Target, a bacterial DUF2383 domain-containing protein: MKITSFPLPTQAMRQVGSPKPEPGPRQAETSGAGTPIDKVIRRAVPFETPTYERAAASRDEATVARLMQEAEAVHQKLCDLVTTLIRKQGISLNRLARLAGQGETDRAPRVELEALLGRHGELGVEAVSDRIIAFARALSGGDPSRITELREAIIQGFREAEAMLGYLPDISRHTHDRVMEKLDVWLAET

Starting design, a 64-residue minibinder: MRDRDRDEIEEEIAKALADRFLNTMAYLQVLLRILEAASSSSTSSRRRRLYRWISSQFQIIRRR

Here is the predicted structure of the unmutated complex.
């Protein structure tokens, strides 16, 4: 049981597999005593949650969950389409990745993808940047004091994506720039 | 002169699809970083689910 060097969190995740909330193993945070950091804070502090700030976070979490589900659905739709093109045309994934970087094609499929490839399609610069901003607003509760932190996170996310993919296409550079502009608009609203 | 034009059109379509696929991968990574930056106790399970899902998608790309 190599993953059981710290079993409870992983075990809690396993038990979450049987649809239970898990915030931490049931009572791990209430049984840890003598720890001097955040864990002590979670330990026996009466839960003083209150306030409307908590209620706002609840609504924002529903929005976050919906936005994440939408992101998964859009990505799955595109994966299905790419898989179909590979199967029908014999294009390898390595070749598809090179096409993204060079514009060379061997037997490009002729698929009618106007809704996805259109100027304002759901995978275009405007739609994707809107989703990023909506996600950032939902997670921050709309708090503009968090914009600087969120801007840095977004920049880092694009940088990490470029490192993992080895290449960042122009549409992603445009999406990044559009998000920066929309963050500036959000900041000016306040 | 149409045969070369047709190949260029097909190349544009394939490039547009590849670009949007890669843009979606970048978008998912950006969402993960936003989630980490805005983390609170209530977002940990979403963060773990997103990590696992994104990792699986990147592993598929690396294996090609």
């Amino acid at each position: 049981m190599k993953i059981t060097s710290f079993p409870l969190p992983t075990q809690a995740m396993r038990q979450v597999g049987s649809p239970k909330p898990e915030p931490g193993p049931r009572q791990a945070e209430t049984s840890g005593a003598g720890t001097p950091i955040d864990k002590v804070i979670r330990r026996a502090v009466p839960f003083e949650t209150p306030t409307y700030e908590r209620a706002a976070a609840s609504r924002d979490e529903a929005t976050v969950a919906r936005l994440m589900q939408e992101a998964e659905a859009v990505h799955q739709k595109l994966c299905d389409l790419v898989t179909t093109l590979i199967r029908k045309q014999g294009i390898s994934l390595n070749r598809l990745a090179r096409l993204a970087g060079q514009g060379e094609t061997d037997r490009a499929p002729r698929v009618e993808l106007e809704a996805l490839l259109g100027r304002h399609g759901e995978l275009g610069v405007e739609a994707v940047s809107d989703r990023i901003i909506a996600f950032a607003r939902a997670l921050s509760g709309g708090d503009p004091s968090r914009i600087t932190e969120l801007r840095e996170a977004i920049i880092q996310g694009f940088r990490e994506a470029e490192a993992m993919l080895g290449y960042l296409p122009d549409i992603s550079r445009h999406t990044h720039d559009r998000v920066m502009e929309k963050l500036d608009v959000w900041l000016a609203e306040t | 002169m149409r045969d070369r034009d047709r190949d260029e059109i097909e190349e544009e379509i394939a490039k547009a699809l590849a670009d949007r696929f890669l843009n979606t991968m970048a978008y998912l990574q950006v969402l993960l970083r936003i989630l980490e930056a805005a983390s609170s106790s209530s977002t940990s399970s979403r963060r773990r689910r997103l990590y696992r899902w994104i990792s699986s998608q990147f592993q598929i790309i690396r294996r090609r």

The site was a largely helical surface of the target. The binder's first helix lay along a hydrophobic stretch running from target Leu117 and Ile171 past Phe158, Ile132 and Ile154 to Phe135 and Leu139. Its second helix met target Glu61, Met68, Glu72, His75, Met164 and Leu165. Binding was never measured, and all structures and outcomes here came from computational prediction.

Each round swapped binder residues in the baseline, the best design up to that point.

## Round 1: Ala26Ile + Arg33Ser

Ala26Ile + Arg33Ser was predicted to be strongly deleterious. In the first helix, Ile26 added target Ala161 and Pro169 to alanine's contact with Phe158. Arg33 had lain along target Ala153, Gln156 and Gly157 and formed a salt bridge with Glu160, whereas serine made only a hydrogen bond to the Ala153 backbone. Crowding at 26, lost contacts at 33, or both could have been responsible.

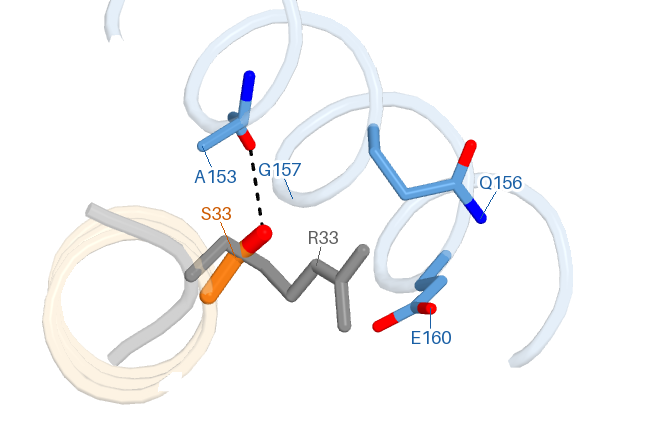
Arg33Ser near target Ala153, Gln156, Gly157 and Glu160, with the old side chain gray, the new one orange and target residues blue. Here and below, any dashes link polar atoms that lie close in one sampled model; only those that persist from model to model count as bonds in the text.

## Round 2: Glu10Pro

Glu10Pro ranked about level with the baseline. Neither residue held a steady contact with the target. Proline usually disrupts helices, but this early, peripheral part of the first helix apparently tolerated it.

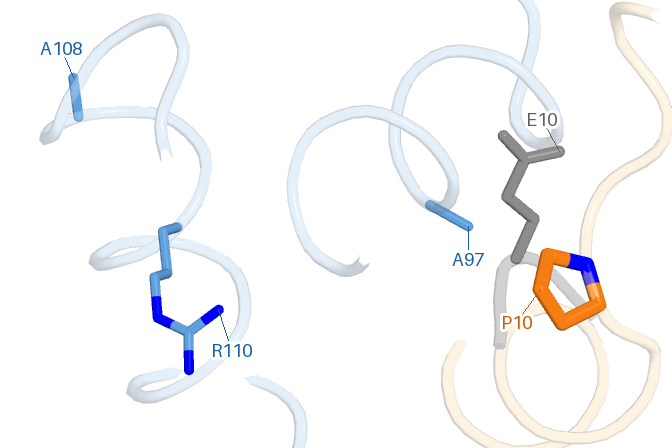
Glu10Pro, with target Ala97, Ala108 and Arg110.

## Round 3: Val30His

With Val30His, predicted affinity was far lower. Valine had nestled among target Ile132, Ile154, Gly157 and Phe158, and the histidine variant could not be placed reliably on the target. A larger, polar ring was probably too much for this tight hydrophobic spot.

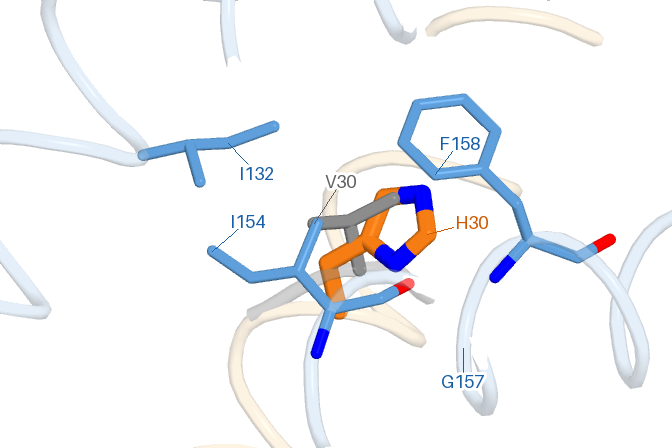
Val30His beside target Ile132, Ile154, Gly157 and Phe158.

## Round 4: Ile34Val

Ile34Val was predicted to be neutral. One helical turn beyond position 30, isoleucine had touched target Phe135, Ala136 and Ile154. Valine, one carbon smaller, lost Ala136 but kept both large hydrophobic partners, which seemed sufficient.

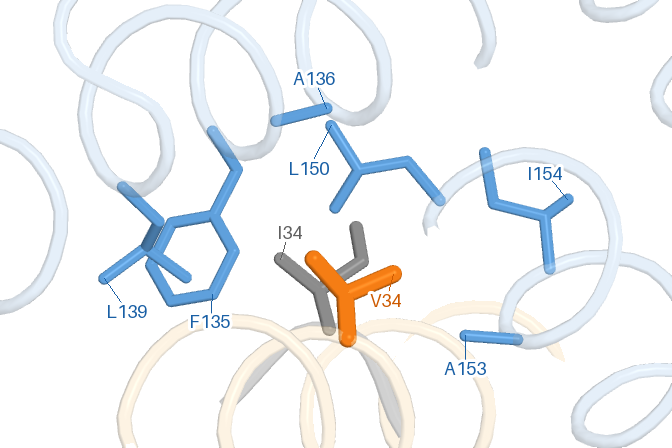
Ile34Val near target Phe135, Ala136 and Ile154, with the old binder overlaid on the new pose.

## Round 5: Leu22Ile

Leu22Ile left the ranking essentially unchanged. Isoleucine preserved the contacts with target Leu165 and Pro169 and added Tyr167. These equally sized hydrophobic side chains appeared interchangeable here.

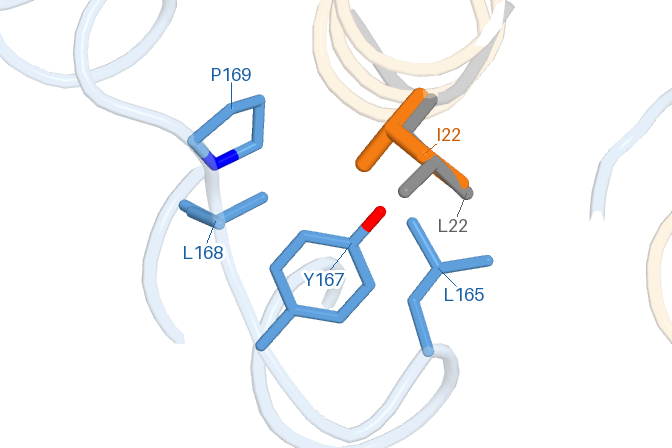
Leu22Ile near target Leu165, Tyr167 and Pro169, with the old binder overlaid on the new pose.

## Round 6: Glu10Leu + Tyr27Ser

Together, Glu10Leu + Tyr27Ser were predicted to be neutral. Leu10 reached target Leu93, Asn94 and Ala97, where glutamate had made no lasting contact. Tyr27 had spanned target Ala71, Val128, Arg131 and Ile132, of which serine kept only Ile132. A gain may have offset a loss, or neither may have mattered much.

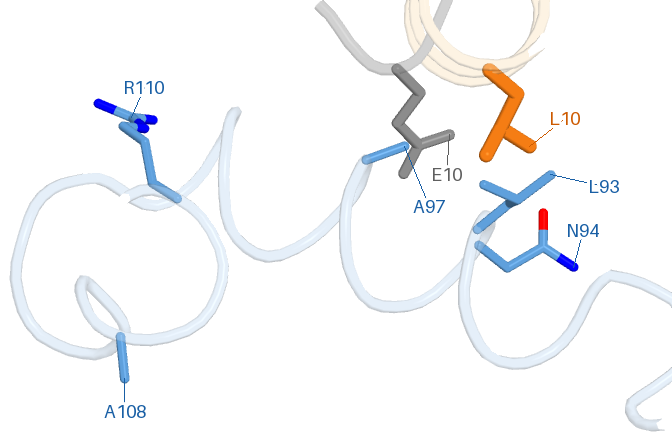
Glu10Leu beside target Leu93, Asn94 and Ala97.

## Round 7: Arg20Tyr

Arg20Tyr ranked worse. Arginine had hydrogen-bonded to the backbone of target Leu116 and Leu117 while resting against Leu117, Leu123 and Ile171. Tyrosine lost the Leu116 bond and the Leu123 contact, and as the binder shifted, its Asn23 lost a hydrogen bond to target Thr175. Arginine's flexible stem and multiple donors probably suited this mix of greasy side chains and backbone oxygens better than a rigid ring did.

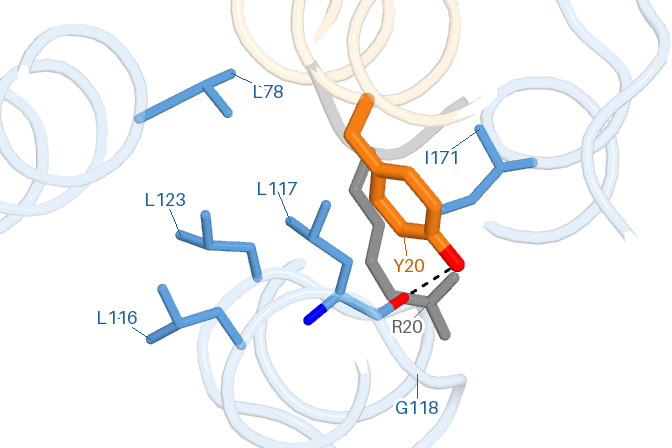
Arg20Tyr near target Leu116, Leu117, Leu123 and Ile171.

## Round 8: Ile13Arg + Phe58Tyr

Predicted affinity held steady with Ile13Arg + Phe58Tyr. Position 13 only grazed the target with either side chain. In the second helix, Tyr58 met target Met164 and Leu165 just as phenylalanine had, so the added hydroxyl seemed to change little.

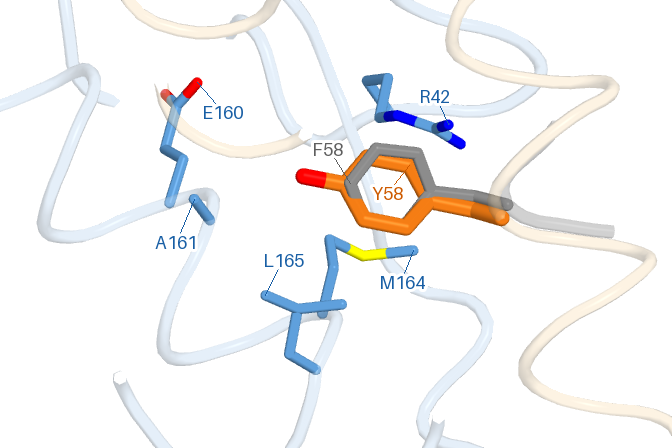
Phe58Tyr near target Met164 and Leu165, with the old binder overlaid on the new pose.

## Round 9: Ile34Tyr

Ile34Tyr ranked far worse. The contacts with target Phe135, Ala136 and Ile154 gave way to a complex too uncertain to interpret. Since valine had been tolerated, the likely problem was a bulky, polar-tipped ring in a space suited to a compact aliphatic group.

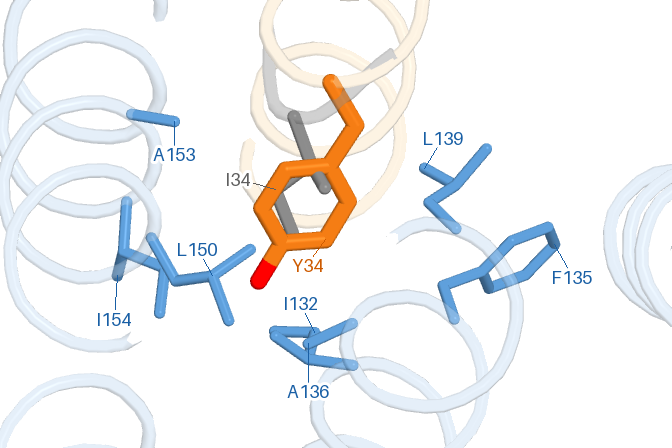
Ile34Tyr amid target Phe135, Ala136, Leu139 and Ile154.

## Round 10: Met25Tyr

Met25Tyr was predicted to be beneficial and became the baseline. Methionine, midway along the first helix, had touched target His75. In a shifted pose, tyrosine instead lay against target Ala161, Met164 and Leu165, a hydrophobic patch that plausibly suited its broad ring. Binder Ile9 and Ile13 also reached target Ala97, while binder Gln29 lost its hydrogen bond to target Glu160, so the effect may have extended beyond the ring.

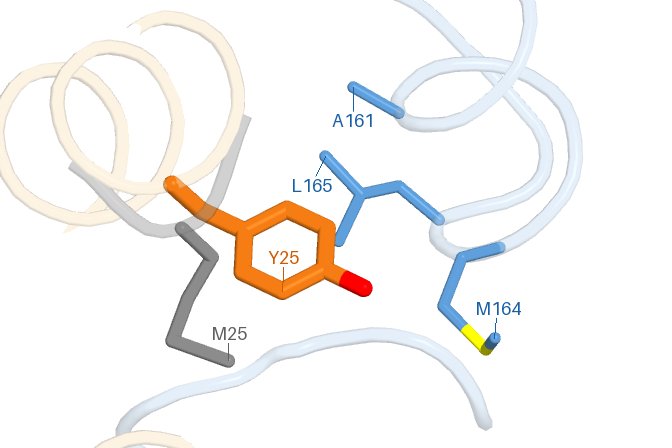
Met25Tyr near target Ala161, Met164 and Leu165, with the old binder overlaid on the new pose.

## Round 11: Val30Ala

Val30Ala raised predicted affinity and was carried forward with Tyr25. Of valine's target partners, Ile132, Ile154, Gly157 and Phe158, alanine retained only Phe158, so the contacts alone did not explain the gain. Taken with the histidine result, it suggested that space was scarce and a small, helix-favoring residue let the binder settle more comfortably.

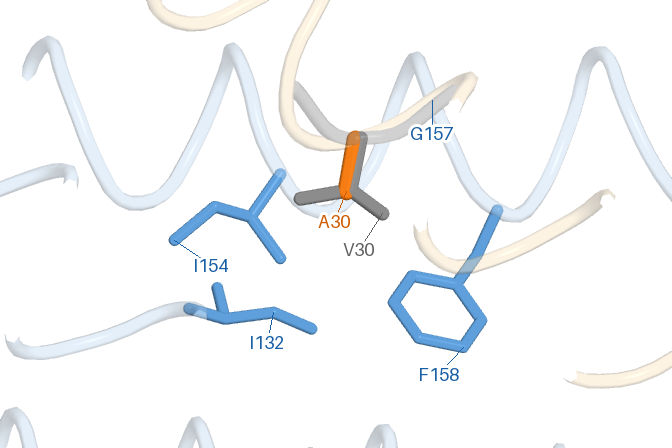
Val30Ala beside target Ile132, Ile154, Gly157 and Phe158.

## Round 12: Ile9Leu + Trp53Met

Ile9Leu + Trp53Met ranked better, and both swaps joined the baseline. Leu9 met target Leu93 and Arg110, where isoleucine had lacked a steady partner. In the second helix, Met53 kept tryptophan's contacts with target Glu72 and His75. The pose moved, and binder Arg20 gained a hydrogen bond to the backbone of target Gly118. New packing at 9 or a slimmer, more flexible residue at 53 could have helped, but neither was tested alone.

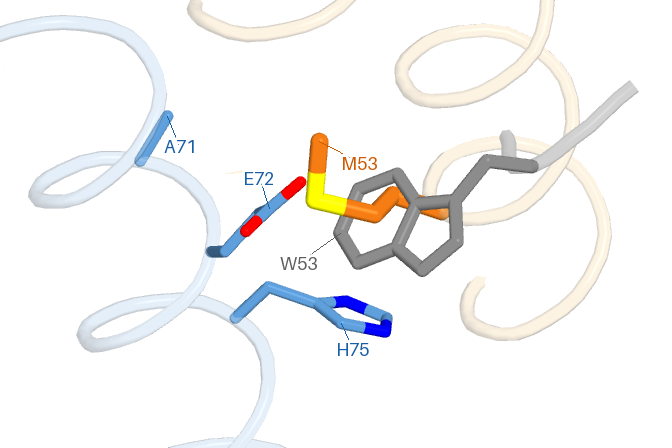
Trp53Met near target Ala71, Glu72 and His75.

## Round 13: Tyr27Glu

Tyr27Glu was predicted to be neutral. Glutamate lost target Ala71, stayed against Val128 and Ile132, and turned the Arg131 contact into a salt bridge. The charge pair may have compensated for the ring, although the earlier serine variant also hinted that this position was permissive.

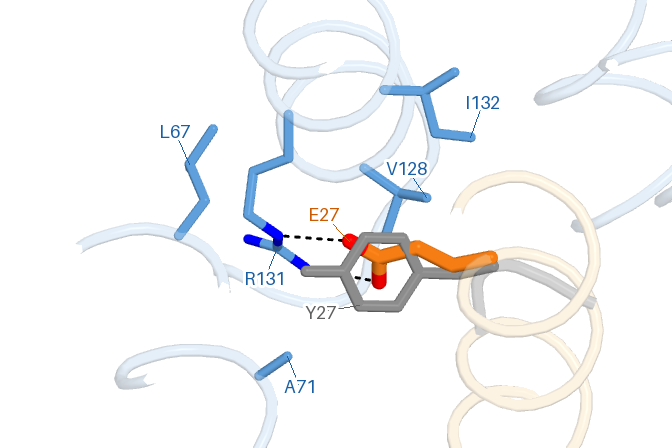
Tyr27Glu near target Ala71, Val128, Arg131 and Ile132.

## Round 14: Ala38Met

Ala38Met ranked much like the baseline. Late in the first helix, alanine had touched target Leu139 and made a backbone hydrogen bond to Arg59. Methionine lacked that bond but extended from Leu139 to target Ser140, Arg146, Glu149 and Leu150. These added partners were mostly polar and perhaps offered a hydrophobic chain little.

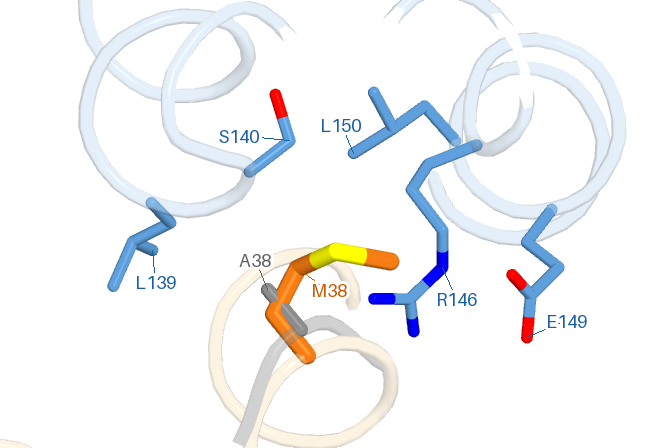
Ala38Met among target Leu139, Ser140, Arg146, Glu149 and Leu150.

## Round 15: Ile61Ala

Ile61Ala made no clear difference to predicted affinity. Near the binder's C-terminus, isoleucine had leaned on target Leu165, which alanine only brushed. That contact was probably dispensable, as binder Leu22 and Tyr25 also covered this target leucine.

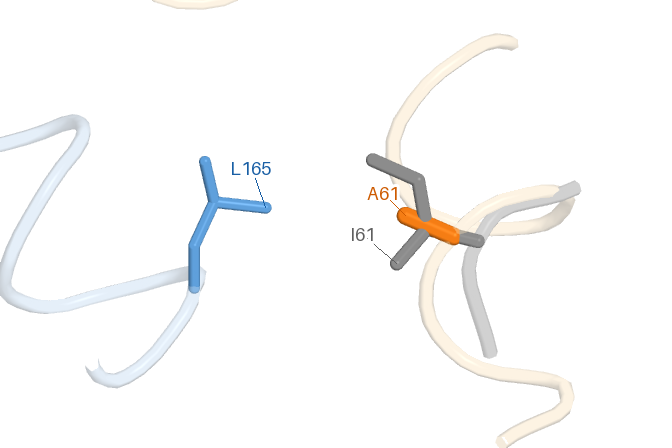
Ile61Ala beside target Leu165.

## Round 16: Arg33Glu + Arg46Asn

The pair Arg33Glu + Arg46Asn was predicted to be neutral. Glu33 kept the contacts with target Ala153, Gln156 and Gly157, despite bringing a like charge near Glu160. In this baseline, Arg33 had already lost its salt bridge there. Asn46, in the second helix, kept target Met68 but gave up Val64 and the salt bridge to Glu61. Neither positive charge appeared essential.

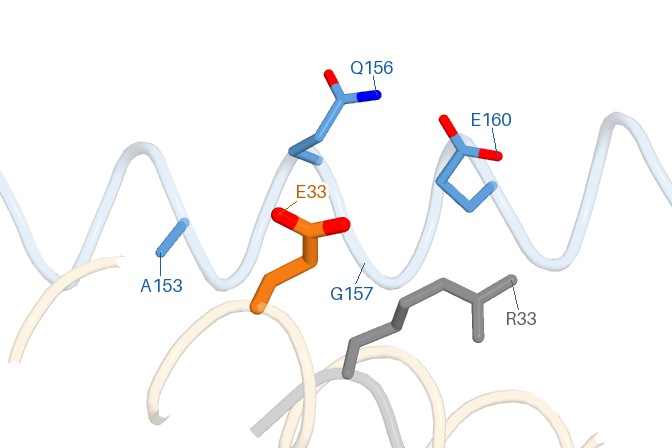
Arg33Glu near target Ala153, Gln156, Gly157 and Glu160.

## Round 17: Leu22Gln

Leu22Gln ranked neither better nor worse. Glutamine stayed against target Leu165 and Pro169 and replaced leucine's packing against Tyr167 with a hydrogen bond. As with isoleucine, a medium-sized side chain seemed enough.

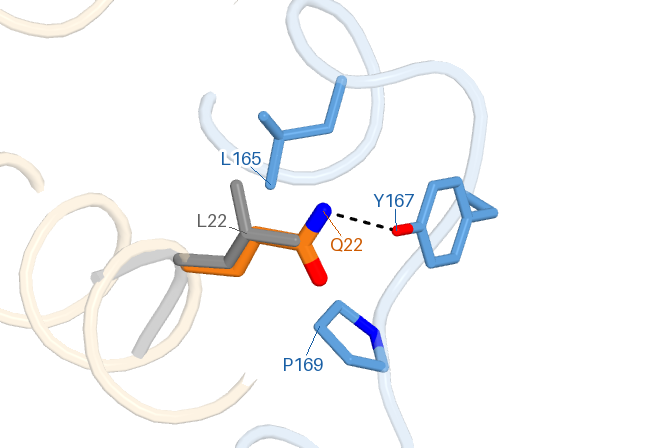
Leu22Gln beside target Leu165, Tyr167 and Pro169.

## The design and its lessons

The best design came from round 12 and carried Ile9Leu + Met25Tyr + Val30Ala + Trp53Met. It ranked far better than the start, and its interface was predicted with confidence.

Final design: MRDRDRDELEEEIAKALADRFLNTYAYLQALLRILEAASSSSTSSRRRRLYRMISSQFQIIRRR

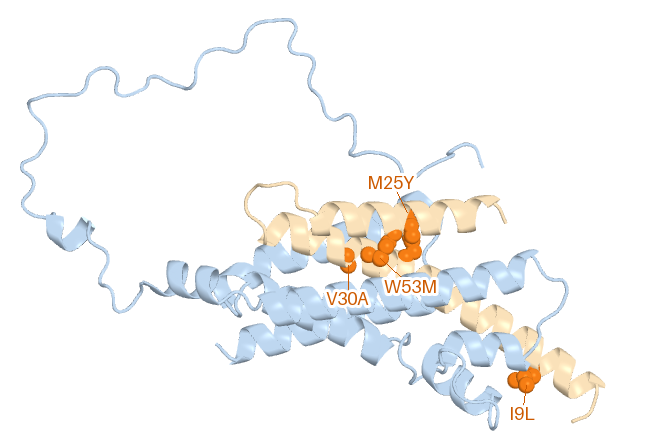
The final complex, with the target pale blue, the binder pale orange and side chains that differ from the start as orange spheres.

The predictions favored a close fit along the binder's first helix. They preferred arginine at 20 for the backbone around target Leu117, tyrosine at 25 for target Ala161, Met164 and Leu165, alanine at 30 against target Phe158, and isoleucine or valine at 34 against target Phe135 and Ile154. Leu9 and Met53 were favored as a pair. Binder Leu17, Phe21, Asn23 and Gln57 also supplied packing or hydrogen bonds, though their importance went untested.

Binder positions 10, 22, 27, 38 and 61 tolerated the swaps tried, and extra contacts or a new salt bridge did not by themselves raise predicted affinity. The predictions argued against tyrosine at 20, against combining Ile26 with Ser33, and against bulky rings at 30 and 34, where the target appeared to leave room only for compact nonpolar side chains.